# Fitting a nanobody to a polar face of a stress-response barrel

Much of this site is chemically at home in water. Its helices and loops present asparagine, glutamine, serine and charged side chains, interspersed with alanine, proline and a few larger hydrophobic residues. A binder has to cover the nonpolar surface without stranding polar groups that lose their water.

The target is a stress-response A/B barrel domain-containing protein from Pseudomonadota, possibly just one domain of it, and the binder is a 126-residue nanobody. All structures and changes in binding here are predictions, with nothing measured.

Target sequence: MIPNAKGADVSSISAAQRLNDELRAVGVERFTASDYKPGVVRHIVLFRYQDTVTAAQRQEITQRFLSLQKSQRNGARYIVSIDEGLQSSGEKADQGLQQGFLVTFRSEGDRNFYVGQPIVADPNFYDANHQAFKDFVGPLLARQGVLVFDYTVDQTASGA

Starting nanobody: QVQLQESGGGLVAAGGSLRLSCAASGNTDNILITGWYRQAPGKERELVASIFSFGKTHYADSVKGRFTISRDNAKNTVYLAMASLKPEDTAVYYCAAQLLGYYPGKFNSPSAYQYWGQGTQVTVSS

Predicted structure:
């Protein structure tokens, strides 16, 4: 194995634990503020559906997920974009996940407001539309049929 | 389109109880939040309680422990059970609904609600 003191020291705390510690340190109003930790935040969601889920249901799920982009806070939309698409890699490394969504925010605060529970429990400080969507889609997912991966963009390599 | 109809208001002695009902009809599957608001003469409309489609409830500090909001999905009806009523609870009580996707994030603001009932009077005598 890889005895790595740097990795063990830094990576021994889960992301959920780090976010809970952060929330306690700054308070929920600051943790969810639109200007809290500005930067491009990518929120990746991959789904695998139960075998009983029909094409019409998948279309409804897709449209309801995309409609979350219209959610507002303080009278304005706060979600930069939501992209979606079907898994099409042939590398056999998809773990059965079938459809992907990429949600982009302008800050960690907006991401924290969008995600809400379990970290943010007070509905004054999370997007209730997103929570309602989670309740809608949850029963339609296969067991272990969701992967969520967030990152704040540190570096970008681009052309031109 | 959602229509909301309140009932159950009336005159009650201090310390008494009432249960308000808010019956919803029309496109009720799209309701994200149902709230009870109240407005006393000369005062601003204020949130009393709300219930989300996913079951979470919220109460104003002035009514915590005395009022309970609940929902009967089979009847598309939201209830406000009011106990230990005080003269300062005297107001017109309004039921309001916010739909999915229209105005998230400030669920306790009256401007966030698209549909309102006509109100029911609650009067608590001393």
């Amino acid at each position: 194995m890889i005895p790595n003191a740097k990795g063990a020291d830094v990576s021994s705390i889960s992301a959920a634990q780090r976010l809970n510690d952060e929330l306690r340190a700054v308070g929920v109003e600051r943790f969810t503020a639109s200007d809290y930790k500005p930067g491009v935040v990518r929120h990746i969601v991959l789904f695998r559906y139960q075998d009983t889920v029909t094409a019409a249901q998948r279309q409804e799920i897709t449209q309801r997920f995309l409609s979350l982009q219209k959610s507002q806070r303080n009278g304005a939309r706060y979600i930069v974009s939501i992209d979606e698409g079907l898994q099409s890699s042939g590398e056999k490394a998809d773990q059965g996940l079938q459809q992907g969504f990429l949600v982009t925010f302008r800050s960690e605060g907006d991401r924290n407001f969008y995600v809400g529970q379990p970290i943010v429990a007070d509905p004054n400080f999370y997007d209730a539309n997103h929570q309602a969507f989670k309740d809608f889609v949850g029963p339609l997912l296969a067991r272990q049929g969701v992967l969520v991966f967030d990152y704040t963009v540190d570096q970008t390599a681009s052309g031109a | 389109q959602v229509q909301l109809q309140e009932s159950g208001g009336g005159l009650v002695a201090a310390g008494g109880s009432l249960r308000l009902s808010c019956a919803a009809s029309g496109n009720t599957d799209n309701i994200l939040i149902t709230g009870w608001y109240r407005q006393a003469p000369g005062k601003e409309r204020e949130l009393v309680a709300s219930i989300f489609s996913f079951g979470k409830t919220h109460y104003a500090d002035s009514v915590k422990g005395r009022f309970t909001i609940s929902r009967d999905n089979a009847k598309n009806t939201v209830y406000l059970a009011m106990a230990s009523l005080k003269p300062e609870d005297t107001a017109v009580y309004y039921c309001a609904a916010q739909l999915l996707g229209y105005y998230p994030g400030k669920f306790n603001s009256p401007s966030a609600y698209q549909y309102w009932g006509q109100g029911t009077q609650v009067t608590v005598s001393s």

Numbering runs sequentially along each chain, without an antibody scheme. Edits always belong to the binder, and each variant is compared with the reference, the best design so far.

## CDR loops on the helical face

At the start, the binder's CDR1 and CDR2 lie against the target's A128, while CDR2 and CDR3 share the loop around target P123.

The first edit is F54D, in CDR2, where the phenylalanine spreads across target Y126, A128, Q131, A132 and D135. The variant ranks far worse and has no reliable docked position. Aspartate probably costs twice, removing a broad nonpolar surface and bringing negative charge close to D135.

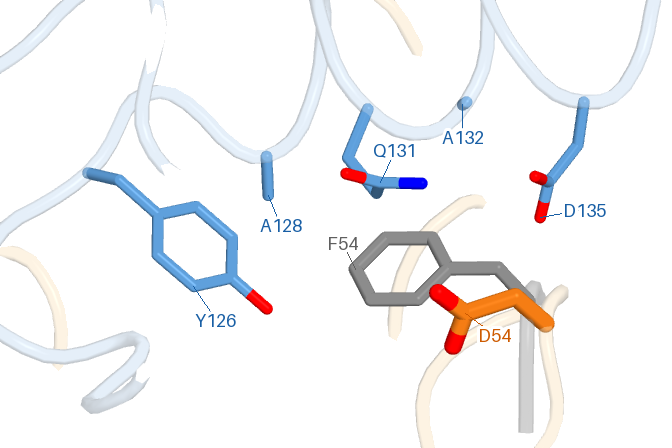
F54D laid onto the reference pose near target Y126, A128, Q131, A132 and D135, with the old side chain gray, the new one orange and target residues blue. Dashes in these pictures mark polar contacts in a single prediction; only those that persist from model to model count as bonds in the text.

G101I adds a side chain to a CDR3 glycine whose backbone hydrogen-bonds to target N129. It ranks far worse, and the model cannot place the binder with confidence. Isoleucine branches right beside the backbone, which may crowd the target or disturb the loop shape behind that bond.

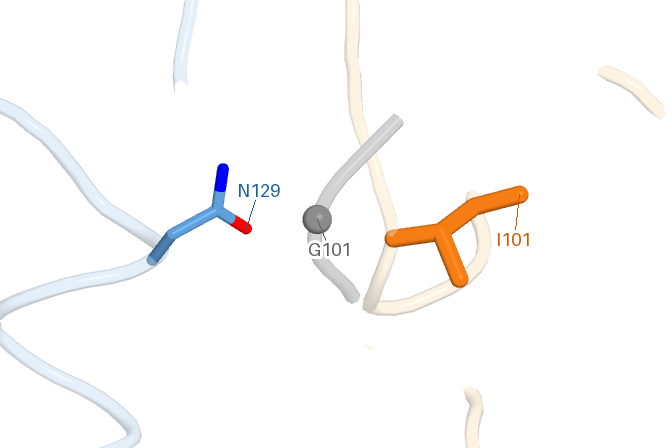
G101I beside target N129.

Next comes L32I+F52Y+L100V+G105R. Binder L32 rests on target A128 and N129, and F52 on P123 and A128. L100 only grazes R64, N129 and A132, as G105 does Q72. This combination also ranks far worse, with no dependable pose. Altering both L32 and F52 could spoil the fit around A128, but no single edit can be blamed.

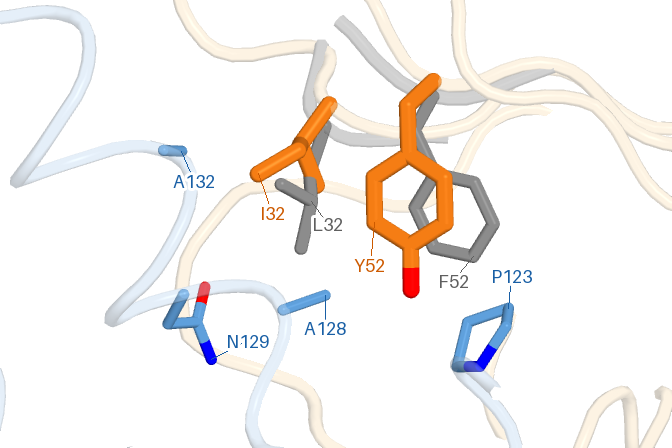
F52Y and L32I overlaid on the reference pose, with target P123, A128, N129 and A132.

G101R+Y102F+P104V+F107W stays within CDR3. G101 holds the bond to target N129, Y102 has no lasting contact, P104 brushes Q72, and F107 lies against P123 and N124. The variant ranks worse, and its placement is uncertain. A bulkier ring at 107 or the loss of proline's rigidity might contribute, as might the charge at 101.

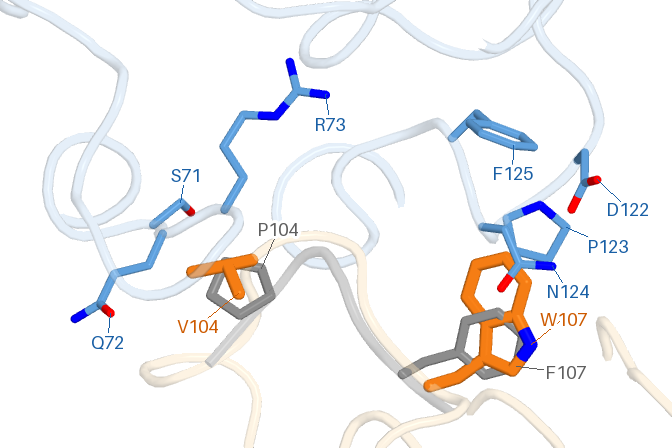
F107W and P104V overlaid on the reference pose, near target Q72, P123 and N124.

F54G+L100F+Y102L+K106L edits the ring spanning target Y126 to D135, along with lightly engaged L100, uninvolved Y102, and K106, which skims target N74. The ranking is far worse, and no convincing complex emerges. Losing the F54 ring is the obvious suspect, given F54D, although the other edits may add to the damage.

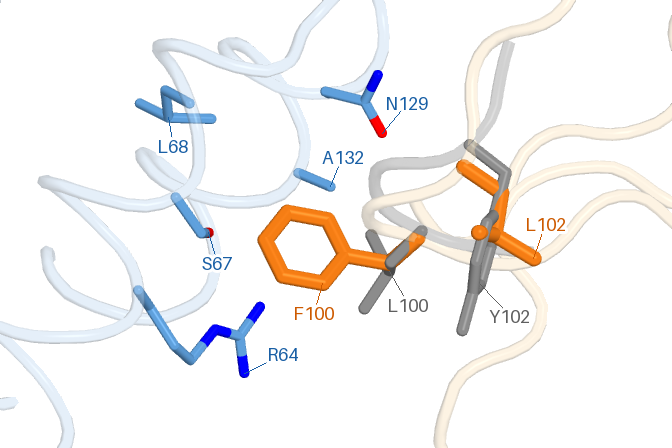
L100F and Y102L overlaid on the reference pose, near target R64, L68, N129 and A132.

F54Y+P104W adds a hydroxyl to that same ring and replaces the proline that brushes target Q72. It ranks far worse, again without a trustworthy pose. The hydroxyl may be hard to accommodate, or tryptophan may reshape CDR3; the pair cannot distinguish these explanations.

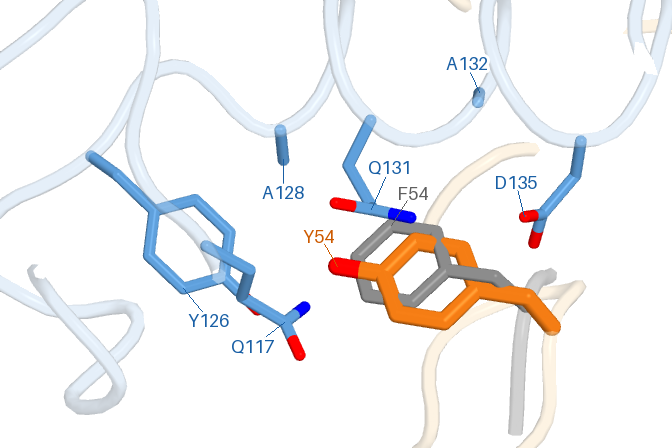
F54Y overlaid on the reference pose, among target Y126, A128, Q131, A132 and D135.

## CDR3 and the stretch from S67 to Q72

G101F returns to the glycine bonded to target N129. This variant ranks better and becomes the reference. F101 keeps the backbone hydrogen bond and settles against target S67, L68, K70, S71 and N129, while binder L32 loses its contact with N129.

The ring appears to fill space that glycine leaves empty. Hydrophobicity alone cannot explain this, since isoleucine is hydrophobic too. Phenylalanine's flat ring, set one methylene away from the backbone, probably reaches the surface without crowding the loop.

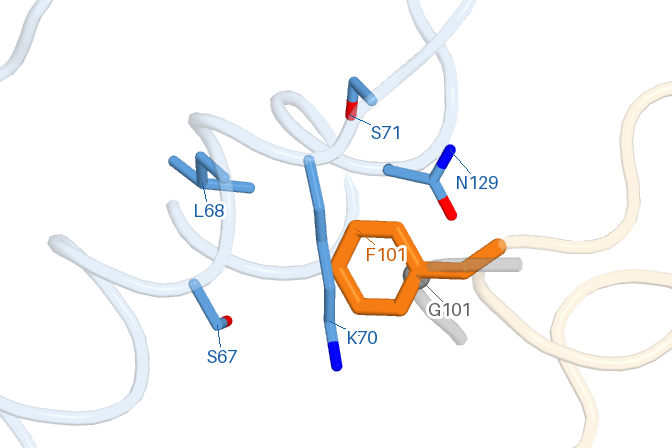
G101F with target S67, L68, K70, S71 and N129.

K56Y+Y102K+Y103V+K106R spans CDR2 and CDR3. Binder K56 hydrogen-bonds to the backbone of target A121 and leans on P123. Y102 has no steady partner, Y103 contacts S71 and Q72, and K106 now just reaches N124. The set ranks better, so all four edits carry forward.

Y56 keeps the P123 contact but gives up the hydrogen bond, V103 retains only Q72, K102 stays free, and R106 grazes N124 and F125. Aromatic rings often sit well against proline, which may favor Y56. Still, the contacts offer no clear explanation, and the gain belongs to the group.

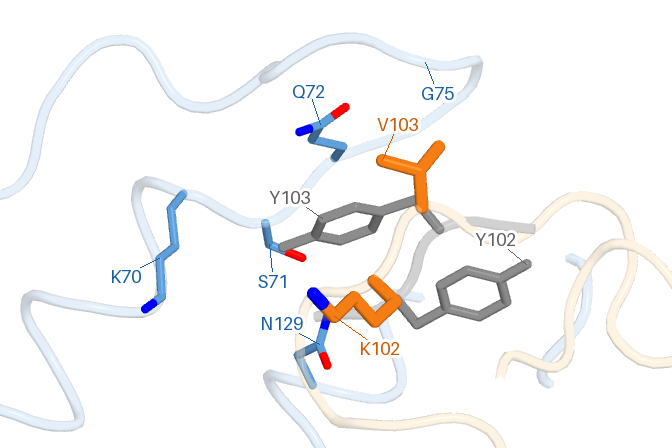
Y103V and Y102K near target K70, S71 and Q72.

## Around P123 and N129

F52I+F107Y changes two binder rings that meet target P123. F52 also covers A128, while F107 lies against N124 and, in this reference, hydrogen-bonds to it through its own backbone. The pair ranks far worse and leaves the docking unresolved. Isoleucine may cover the proline poorly, or the tyrosine hydroxyl may lack a partner.

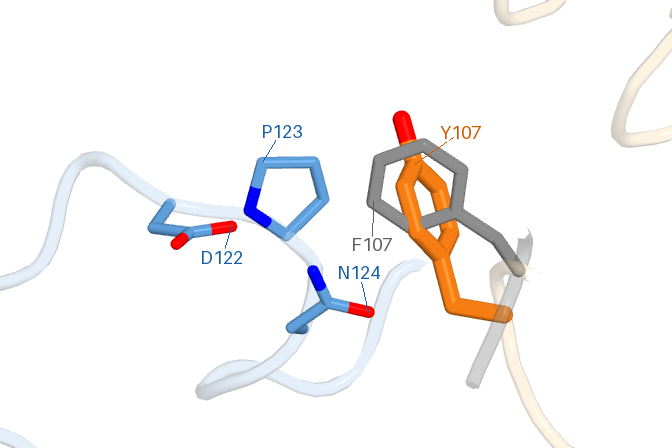
F107Y overlaid on the reference pose, beside target D122, P123 and N124.

F101G removes the ring lying on target S67, L68, K70, S71 and N129. It ranks far worse, with no secure placement. This supports a major role for the ring. The starting design does dock with glycine here, so the intervening edits may have made the interface more dependent on F101.

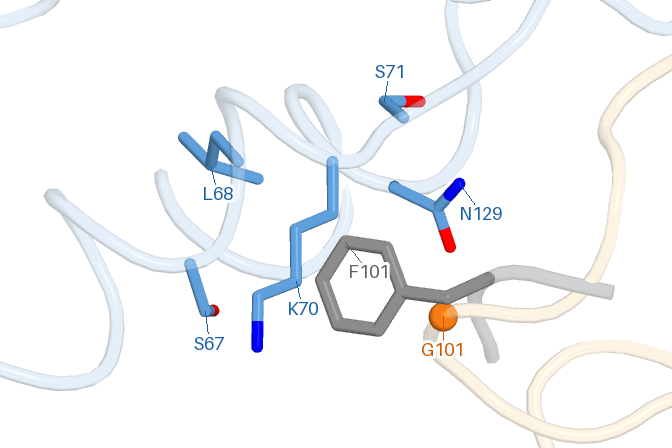
F101G with target S67, L68, K70, S71 and N129.

F52T alone replaces the ring over target P123 and A128. The result ranks far worse, and the binder finds no well-defined position. Threonine is short and partly polar, so it probably cannot span these two nonpolar residues.

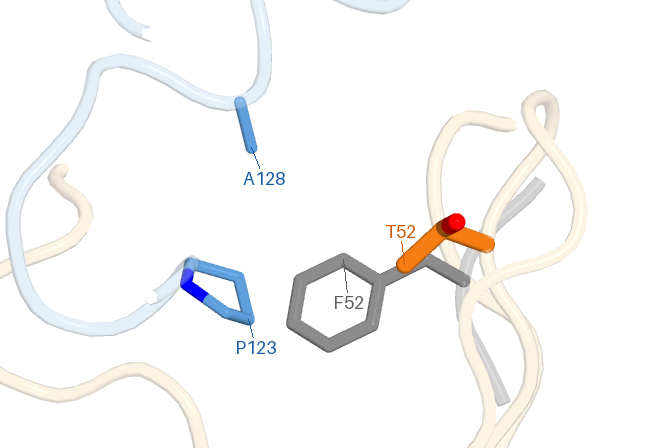
F52T beside target P123 and A128.

## The CDR3 tip and the neighboring contacts

V103K changes a valine that sits against target Q72. It ranks about the same, and the reference keeps valine. The lysine only skims Q72 and G75, suggesting an exposed edge where a charge can stay in water and close packing matters little.

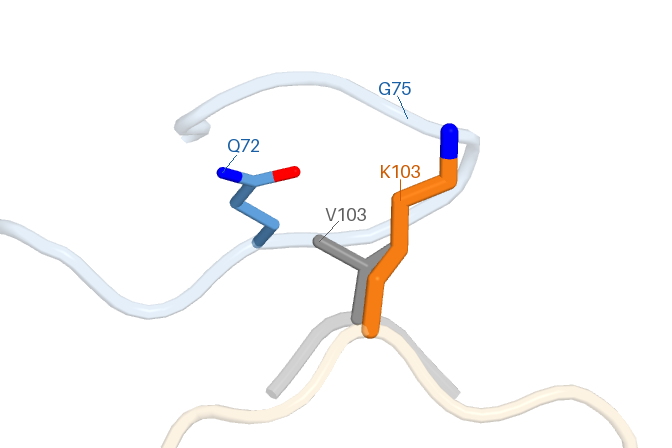
V103K near target Q72 and G75.

L32E+Y56F+R106V+F107E touches all three CDRs. Binder L32 contacts target A128, Y56 contacts P123, R106 grazes N124 and F125, and F107 engages P123 and N124. The variant ranks far worse and yields no credible pose. Putting glutamates where nonpolar side chains meet the target is a likely cost, so this says little about the mild Y56F edit.

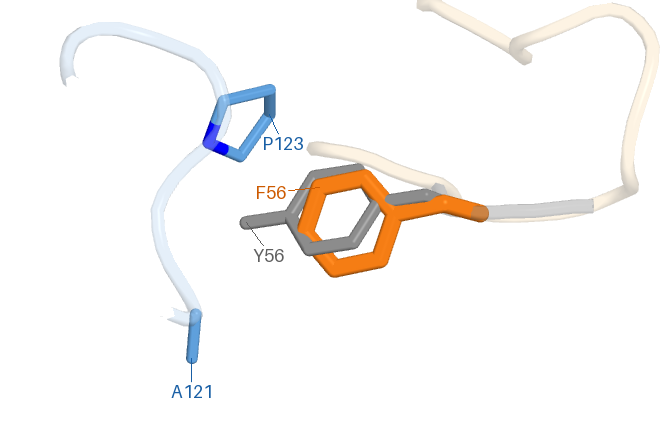
Y56F overlaid on the reference pose, beside target A121 and P123.

In F52Y+L100S+F101Q+R106G, the outgoing residues are F52 on target P123 and A128, L100, now against N129, F101 between the S67 region and N129, and lightly engaged R106. It too ranks far worse, with uncertain docking. Several nonpolar contact residues become more polar together, which plausibly weakens the predicted binding, though their shares are unknown.

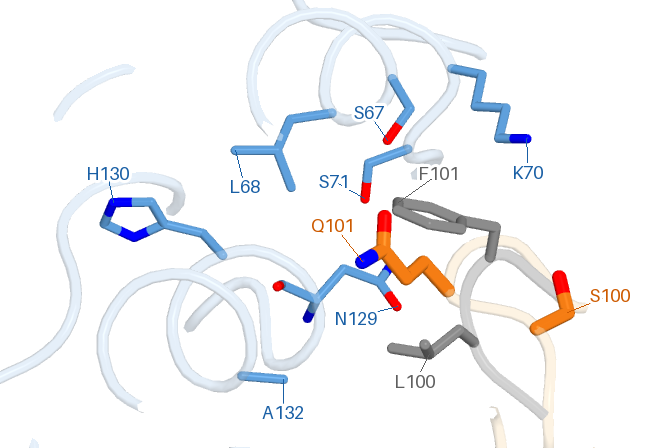
F101Q and L100S overlaid on the reference pose, near target S67, L68, S71 and N129.

Q98T+P104R changes two CDR3 residues that have no steady target contact in the reference. The pair ranks better and is carried forward. T98 remains off the target, R104 lightly touches Q72, and V103 loses its hold on Q72. These small shifts do not explain the gain. Replacing proline might let the loop settle differently, but neither edit is tested alone.

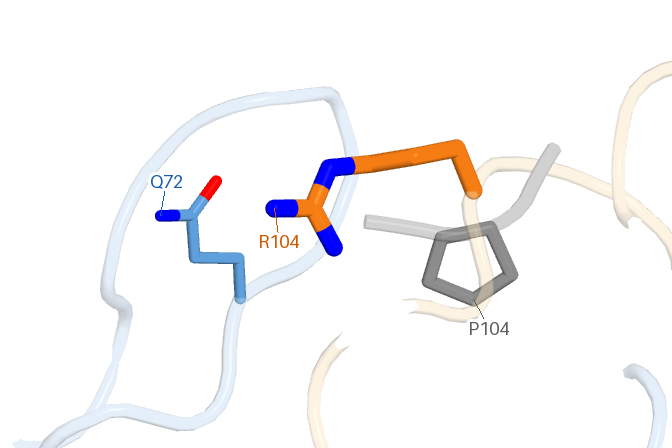
P104R beside target Q72.

F52H puts a different aromatic ring in place of the phenylalanine on target P123 and A128. It ranks far worse, without a reliable pose. Histidine is smaller and more polar, so aromaticity alone seems insufficient. Together with F52T, this suggests a need for phenylalanine's size and nonpolar face.

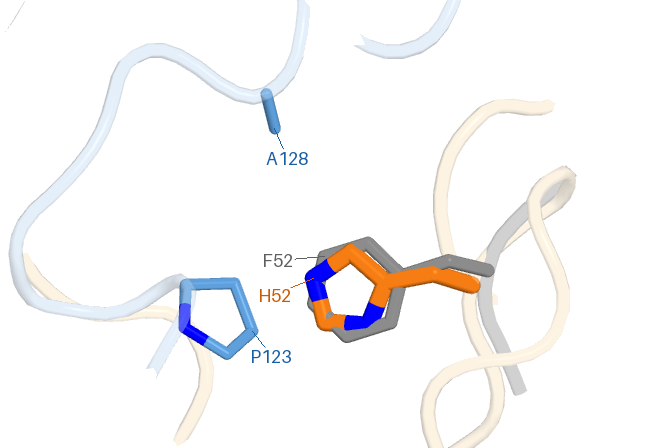
F52H beside target P123 and A128.

## The assembled interface

The best design overall is the reference established by Q98T+P104R, carrying K56Y+Q98T+G101F+Y102K+Y103V+P104R+K106R relative to the start. It ranks far better than the starting nanobody, and its interface is predicted with confidence.

Final nanobody: QVQLQESGGGLVAAGGSLRLSCAASGNTDNILITGWYRQAPGKERELVASIFSFGYTHYADSVKGRFTISRDNAKNTVYLAMASLKPEDTAVYYCAATLLFKVRGRFNSPSAYQYWGQGTQVTVSS

In this model, binder F101 contacts target S67, L68, S71 and N129 and retains its backbone bond. Binder R106 now lies against target N124 and forms a salt bridge with E29, a pairing not seen when the arginine first arrives.

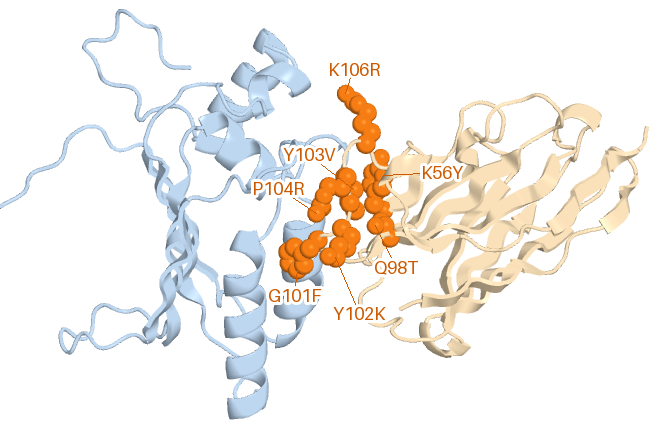
The whole final complex, with the target pale blue, the binder pale orange and side chains that differ from the start as orange spheres.

## What this target wants

The predictions favor phenylalanine rings laid over the site's nonpolar patches: binder F52 on target P123 and A128, F54 across the Y126 to D135 region, and F101 between S67, L68, S71 and N129. Single edits support each of these. F107 on P123 and N124 also looks worth keeping, though it is only ever changed in combination. Backbone hydrogen bonds from binder 101 and 107 to target N129 and N124 supply polar partners.

Around that core, the modelled interface has binder L32 on target A128, Y56 on P123 and R106 paired with E29, none with an isolated contribution. Charge is tolerated at the CDR3 tip, in positions 102 to 104.

The predictions argue against small or polar replacements at 52, aspartate at 54, and isoleucine or a return to glycine at 101. Even tyrosine deserves caution at 52, 54 and 107, since every combination containing such an edit ranks far worse.